# Substitutions in an antibody Fv against ribonuclease UK114

The target, ribonuclease UK114: MSGEVKREVFVETAPKPVGPYSQAVESGCFMFVSGQIPINPETGALEEGGFKESAKRALDNLKAIVEGAGYSMDDIVKVTVYITDISRFSEFNEVYREYFNRPYPARAVVGVAALPLGAPLEVEAVLYTCRRK

The starting Fv, with heavy (HC) and light (LC) chains each numbered sequentially: VH: EVQLVQSGAEVKKPGASVKVSCKASGYTFKSFAIHWVRQAPGQGLEWIGYIEPSSGRATYRRKFQGRVTMTADTSTSTVYMELSSLRSEDTAVYYCARVVLPFTVYKDAYWGQGTLVTVSS VL: DVQVTQSPSSLSASVGDRVTITCRSSQSSDSLFNLKMFSWYLHKPGKAPQLLIYEASKRASGVPDRFSGSGSGTDFTLTISSLQPEDFATYYCQQQDSNRLTFGQGTKVEIK

Backbone model:
Amino acid sequence: MSGEVKREVFVETAPKPVGPYSQAVESGCFMFVSGQIPINPETGALEEGGFKESAKRALDNLKAIVEGAGYSMDDIVKVTVYITDISRFSEFNEVYREYFNRPYPARAVVGVAALPLGAPLEVEAVLYTCRRK
Amino acid sequence: EVQLVQSGAEVKKPGASVKVSCKASGYTFKSFAIHWVRQAPGQGLEWIGYIEPSSGRATYRRKFQGRVTMTADTSTSTVYMELSSLRSEDTAVYYCARVVLPFTVYKDAYWGQGTLVTVSS
Amino acid sequence: DVQVTQSPSSLSASVGDRVTITCRSSQSSDSLFNLKMFSWYLHKPGKAPQLLIYEASKRASGVPDRFSGSGSGTDFTLTISSLQPEDFATYYCQQQDSNRLTFGQGTKVEIK
């Protein structure tokens, strides 16, 4: 038997891809969610306001994809966060804790020089999607 | 089908206020910002600002900051634009619009029929 | 603030003519993913503006093939390959910079 079929995930309530990538791809027991920048779906632009508002938007975009695919934020096993101003890590954590329950996903937070559209942060995730039997 | 239907023409005196309505139908009201654009006689199109119906948050062009207020009523799927301290140069046709946005599957623009506001003494 | 300069301000043409209208922006619209947030509208008195072109070169639904858009960076062009009687109108370019819209001042296309 061949390996798992690669399946594109698309959710209308999250930002649509504008290049050669998917919002998420499911293969086997895993779903890989593309990096989410804080695009506001109503305006098509980066979320206005401060860093915490941007963090909420990026995590809401992630949540929209996860839940629209039929999964829960509790199914996320890995989160990678890219921040252009790493000194805002504690502000990020204040927002982040509202989206996850224990046990928390494995996580990396990386300071970067720049992100698409000048975004202040980007979040990607990996889910384990096989249910217990 | 998507429709934006605006309130009727208004005649106002200088110093008064006007409130124009825009009722949306045929789509999920809370999913799209509504922009307001005007055209004075003999002039081009001028962007005023937009409102996000989900939060009620509005953003205005600097020229209008302090004179314009936009609100949304999600129970009636209606947005409002109020312009205060009217002057003769505010005489224009006012449009509401849902414009093409990046990062969505919706690549259409929809405009209201326009509302003529005349400011005269 | 983004500024968009449209030229010409008016032109006279005959049915069947090729018409070219240009816009120049004070800021590049070439951003991430080569996403060009630049649109063209047709506007007639007493009517709402009608979208012709979005994302610099994509025709809106129902727009005839004679309308084409091109450009990148700061320079954008609308071309009408063979002007028809219904094409006499004022044309506007529009740039979206983030969530803010800027219109060109308009080009009135009149019958010669």

All structures and binding effects here are computational predictions, not experimental measurements.

## Round 1: HC F32→N and HC L101→S

With HC F32→N and HC L101→S, the Fv is predicted to bind about as tightly as the starting design, which remains the reference, the best design so far. HC position 32 only grazes target E42 with either side chain. At HC 101, leucine's packing against target T43 gives way to a hydrogen bond from serine to that residue's backbone. Neighbouring CDR-H3 residues gain and lose contacts, so the effects may cancel.

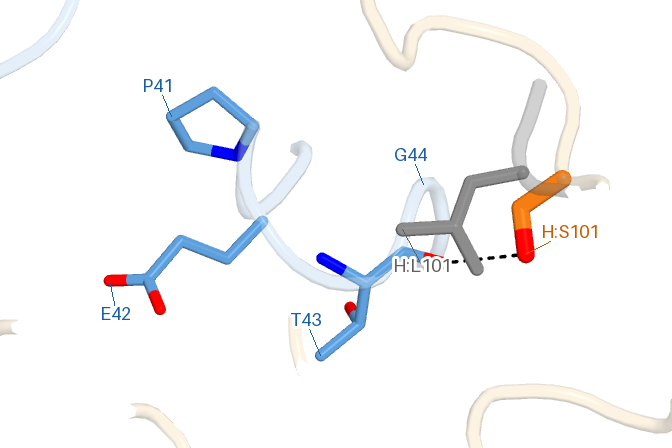
HC L101→S beside target P41, E42, T43 and G44, with the old side chain gray, the new one orange and the target's residues blue. These views use one predicted model apiece and draw its polar contacts as dashes; the discussion ignores those that don't recur across predictions.

## Round 2: LC R100→Q

The LC R100→Q variant is expected to be a much weaker binder and is dropped. The arginine has no steady target contact in the reference, yet the glutamine variant cannot be placed reliably on the target. The contacts do not explain this loss.

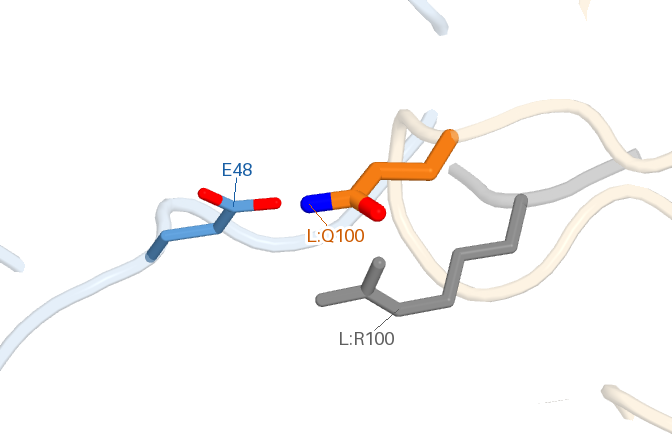
LC R100→Q near target E48.

## Round 3: HC T104→S

HC T104→S leaves predicted binding essentially unchanged, and the reference stays. Threonine brushes target K16 and P41, while serine brushes only K16. The methyl group that distinguishes them apparently contributes little.

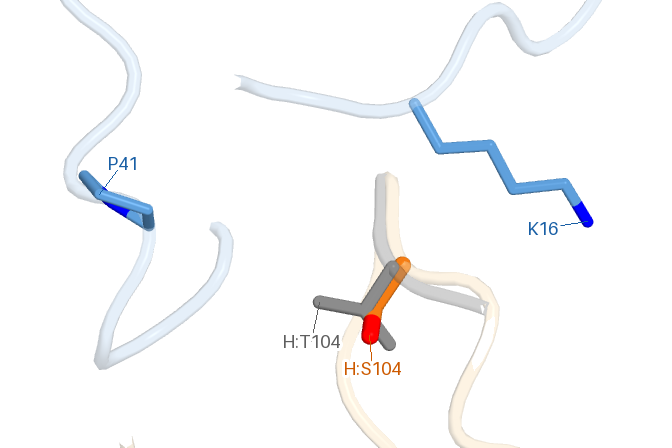
HC T104→S with target K16 and P41.

## Round 4: HC T104→Y and LC L32→Q

Combining HC T104→Y with LC L32→Q gives an Fv predicted to bind far more weakly, and neither is kept. No dependable bound structure emerges. Tyrosine may fit poorly where threonine lightly meets the target, or polar glutamine may be a poor replacement for leucine against target P116. The pair does not separate these possibilities.

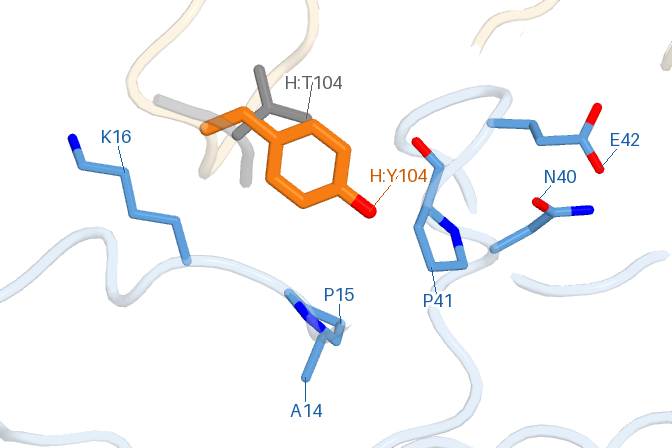
HC T104→Y laid onto the reference pose, among target A14, P15, K16, N40, P41 and E42.

## Round 5: HC S31→G

After HC S31→G, the Fv is expected to be about as strong a binder as the reference, which is retained. Serine skims target P41 and E42, and glycine skims only E42. This side chain seems to offer little that can be lost.

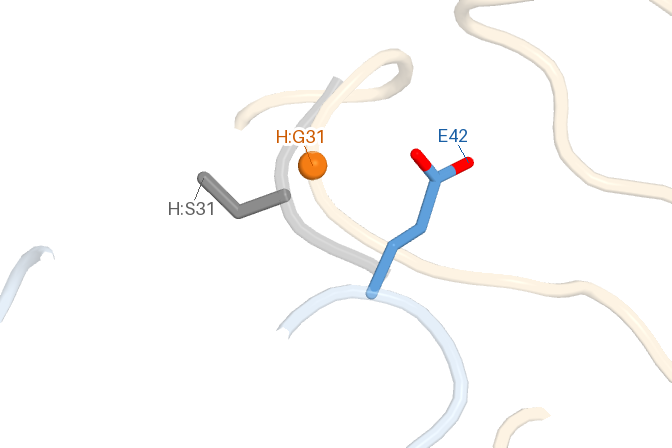
HC S31→G next to target E42.

## Round 6: LC S98→N

The LC S98→N variant is predicted to bind more tightly and becomes the reference. In CDR-L3, serine hardly reaches target A45, whereas the larger asparagine rests against it. Nearby, LC R100 gains a salt bridge with target E48. The benefit may therefore come partly from positioning a neighbour. That bridge also suggests a role for the arginine replaced in round 2, though it was not a steady contact then.

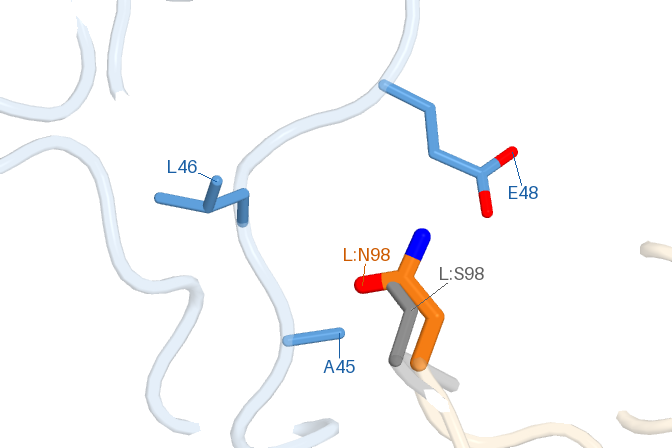
LC S98→N with target A45, L46 and E48.

## Round 7: HC S54→K

HC S54→K is expected to make a weaker binder, so serine stays. This CDR-H2 serine hydrogen-bonds to target E42. Lysine lies against the same glutamate but forms neither that bond nor a salt bridge. An opposite charge apparently cannot make up for a well-placed hydroxyl here.

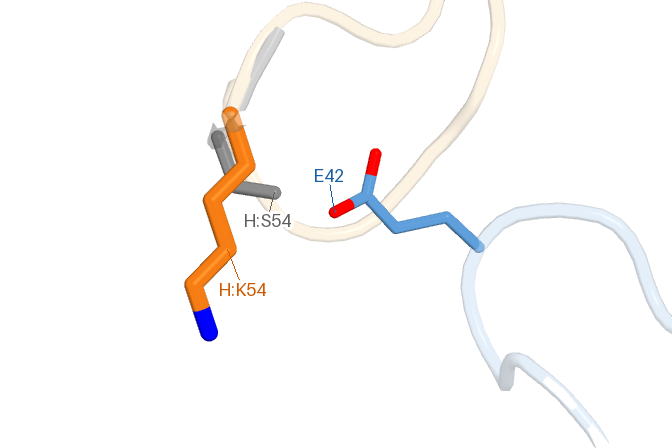
HC S54→K beside target E42.

## Round 8: HC Y106→E and LC R100→S

Carrying HC Y106→E and LC R100→S, the Fv is predicted to bind much more weakly and is set aside. In the reference, HC Y106 hydrogen-bonds to target E12 and LC R100 pairs with target E48. The variant's placement is uncertain, but glutamate could repel E12, and serine cannot form the salt bridge. Either substitution, or both, may be responsible.

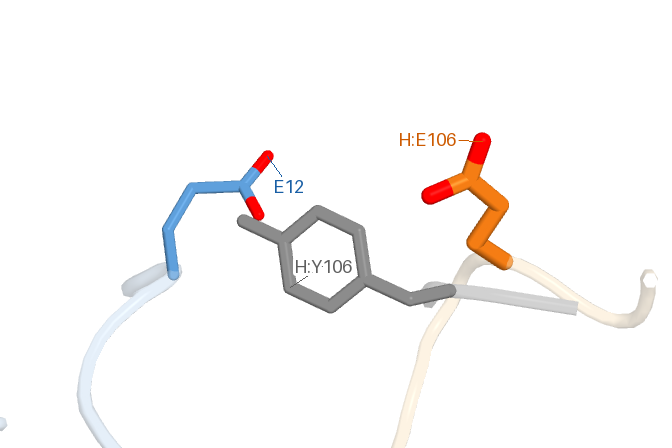
HC Y106→E with target E12.

## Round 9: HC T59→V and LC L32→F

Together, HC T59→V and LC L32→F are expected to give a stronger binder, and both enter the reference. Valine sits against target E48, which threonine only grazed, and HC R57 also gains packing with E48. In CDR-L1, phenylalanine preserves leucine's contact with target P116. Aromatic rings often stack well on proline, but neither substitution is tested alone, so the gain belongs to the pair.

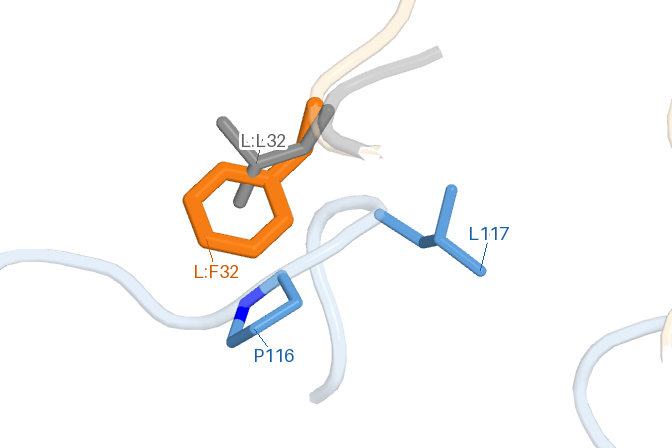
LC L32→F beside target P116 and L117.

## Round 10: HC E52→H

With HC E52→H, the Fv is predicted to bind far more weakly, and glutamate is retained. HC E52 lies close to the like charges of target E42 and E47, but it also hydrogen-bonds to target N40 and nestles against target T43. The histidine variant has no reliable binding pose. Those specific contacts plausibly outweigh the repulsion.

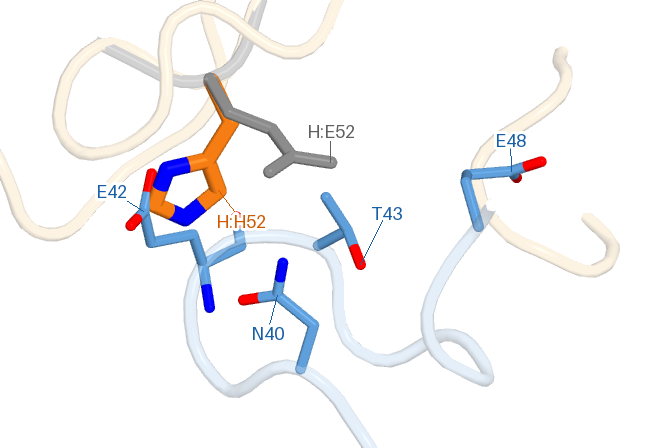
HC E52→H laid onto the reference pose, with target N40, E42, T43 and E48.

## Round 11: HC S54→N and LC N98→Y

A much weaker binder is expected from HC S54→N with LC N98→Y, so the reference stands. There, HC S54 hydrogen-bonds to target E42, while LC N98 now only skims target A45, L46 and E48. The variant cannot be positioned with confidence. Asparagine might disturb the hydrogen bond and tyrosine might crowd the target loop, but their effects cannot be told apart.

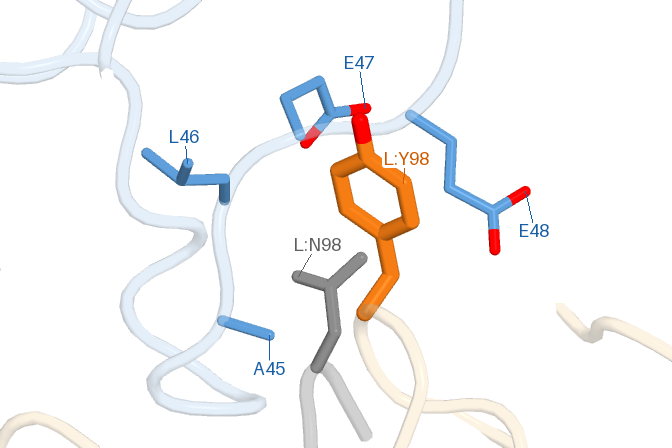
LC N98→Y near target A45, L46, E47 and E48.

## Round 12: LC N98→M and LC R100→S

The variant with LC N98→M and LC R100→S is predicted to bind far more weakly and is discarded. Its bound arrangement is unresolved. Methionine replaces a compact polar group beside target A45, and serine removes the charge that pairs with target E48. Every variant lacking LC R100 fares badly, which points to the arginine without clearing the methionine.

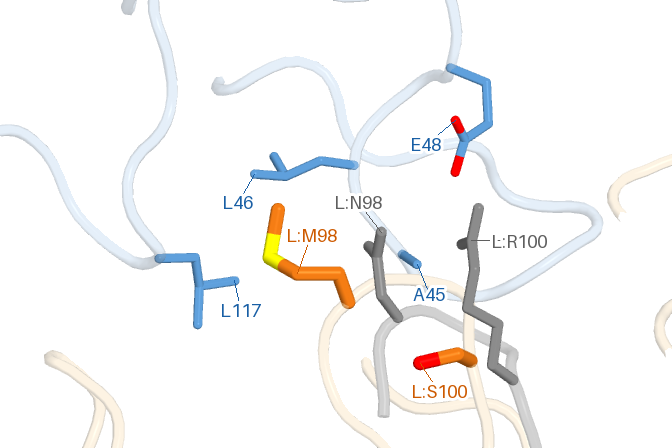
LC N98→M and LC R100→S with target A45, L46, E48 and L117.

## Round 13: LC N98→W

On its own, LC N98→W is expected to yield a far weaker binder, and asparagine stays. Its light contacts with target A45, L46 and E48 might suggest spare room, but no trustworthy complex emerges with tryptophan. Tyrosine and methionine also appear in poor variants, so this position probably suits a small polar side chain.

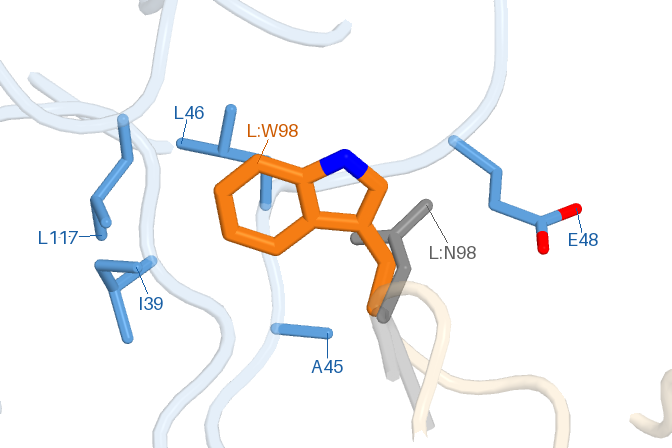
LC N98→W among target I39, A45, L46, E48 and L117.

## Round 14: HC P102→R

HC P102→R produces an Fv predicted to bind much more weakly, and it is not carried forward. Both proline and arginine lie against target G44, so the contacts do not account for the result. One possibility is that proline's rigid ring helps hold CDR-H3 in shape.

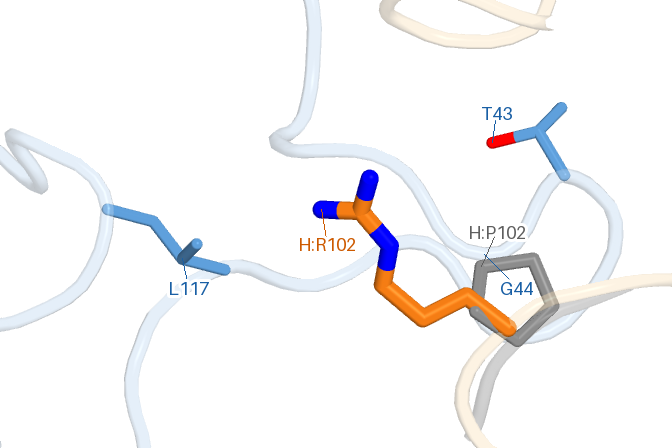
HC P102→R with target T43, G44 and L117.

## Round 15: HC R57→N and HC T104→W

Pairing HC R57→N with HC T104→W is expected to make a far weaker binder, and the reference is unchanged. HC R57 lies along target E48 and hydrogen-bonds to its backbone, a reach that asparagine may lack. Tryptophan adds rigid bulk where threonine brushes target K16 and P41. With two substitutions and no convincing pose, the cause remains open.

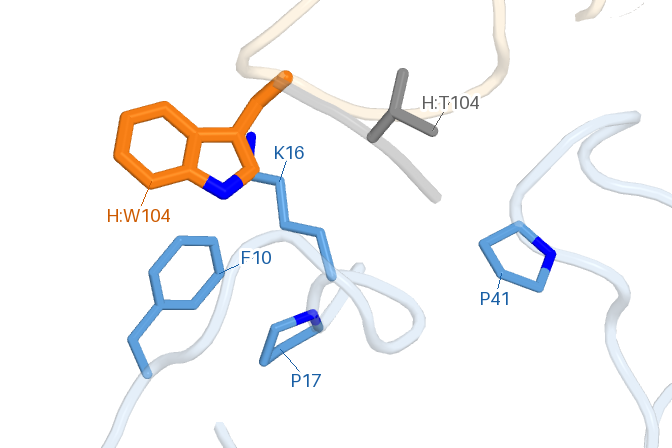
HC T104→W laid onto the reference pose, near target F10, K16, P17 and P41.

## Round 16: HC V105→P and LC F33→P

The Fv bearing HC V105→P and LC F33→P is predicted to bind more weakly, so neither is adopted. Valine fits against target F10 and K16, whereas its replacement only grazes target E12 and K16. LC F33 covers target V18, P116 and L117, but proline there makes no lasting contact. HC Y106 also loses its hydrogen bond to target E12. LC F32 picks up contact with target V18, apparently too little to compensate.

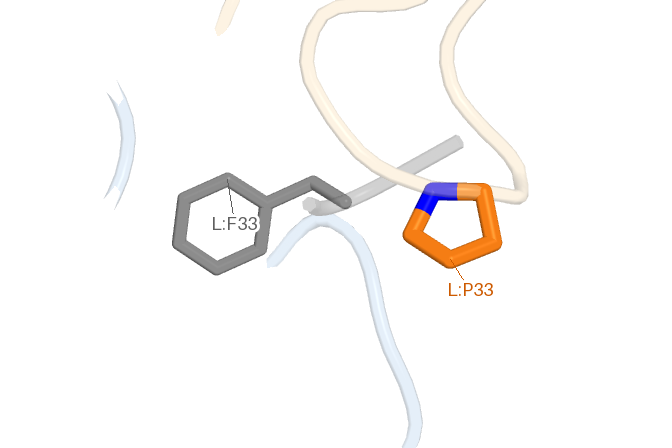
LC F33→P, with the reference binder laid onto the new pose and no target residue close enough to be drawn.

## Round 17: HC T104→R

With HC T104→R, the Fv is predicted to bind more tightly and becomes the reference. Threonine only brushes target K16 and P41, while arginine lies against P41 and hydrogen-bonds to its backbone. A long, flexible donor probably reaches a carbonyl that threonine and serine cannot. Rigid tyrosine and tryptophan may fit less easily, although neither is tested alone.

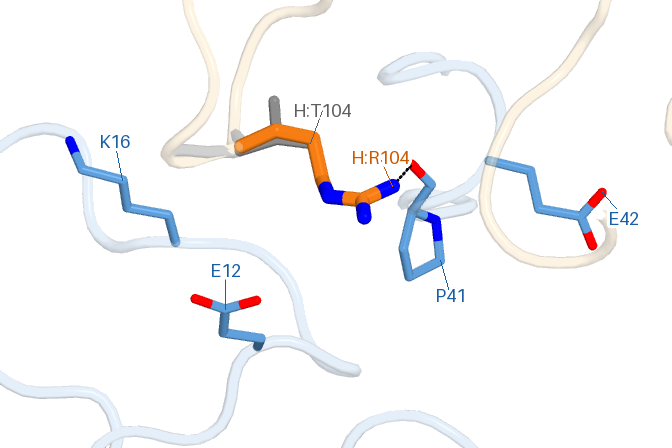
HC T104→R with target E12, K16, P41 and E42.

## The resulting design

The best design of the series carries LC S98→N, HC T59→V, LC L32→F and HC T104→R. It is predicted to bind far more tightly than the start, and its interface is modelled with confidence.

Its sequence: VH: EVQLVQSGAEVKKPGASVKVSCKASGYTFKSFAIHWVRQAPGQGLEWIGYIEPSSGRAVYRRKFQGRVTMTADTSTSTVYMELSSLRSEDTAVYYCARVVLPFRVYKDAYWGQGTLVTVSS VL: DVQVTQSPSSLSASVGDRVTITCRSSQSSDSFFNLKMFSWYLHKPGKAPQLLIYEASKRASGVPDRFSGSGSGTDFTLTISSLQPEDFATYYCQQQDNNRLTFGQGTKVEIK

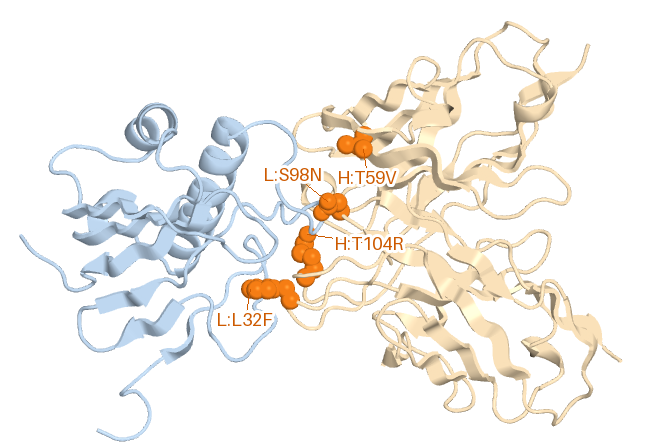
The whole final complex, with the target pale blue, the binder pale orange and side chains that differ from the start as orange spheres.

## What this target wants from a binder

Along the target loop from I39 to E48, the predictions favor well-placed polar groups. HC E52 hydrogen-bonds to target N40, HC S54 and the HC A33 backbone to target E42, and HC Y50 to target E48. Arginines suit both the acidic residues and the backbone: HC R57 pairs with target E47, LC R100 pairs with target E48, and HC R104 reaches the backbone of target P41. Beside this loop, the favored residues are compact, with proline at HC 102 and asparagine at LC 98.

On the nonpolar surface, the predictions favor hydrophobic side chains, especially aromatic ones. HC F103, never varied, contacts target P15, V18, I39, G44 and L117. LC F33 covers target V18, P116 and L117, and HC V105 meets target F10 and K16. LC F32, against target P116, and HC V59 are supported only as a pair.

The predictions argue against removing LC R100, placing bulk at LC 98, or introducing histidine at HC 52, lysine at HC 54, arginine at HC 102 or prolines at HC 105 and LC 33 together. Positive charge alone is not enough near this acidic loop: it is favored where the side chain can reach a specific partner.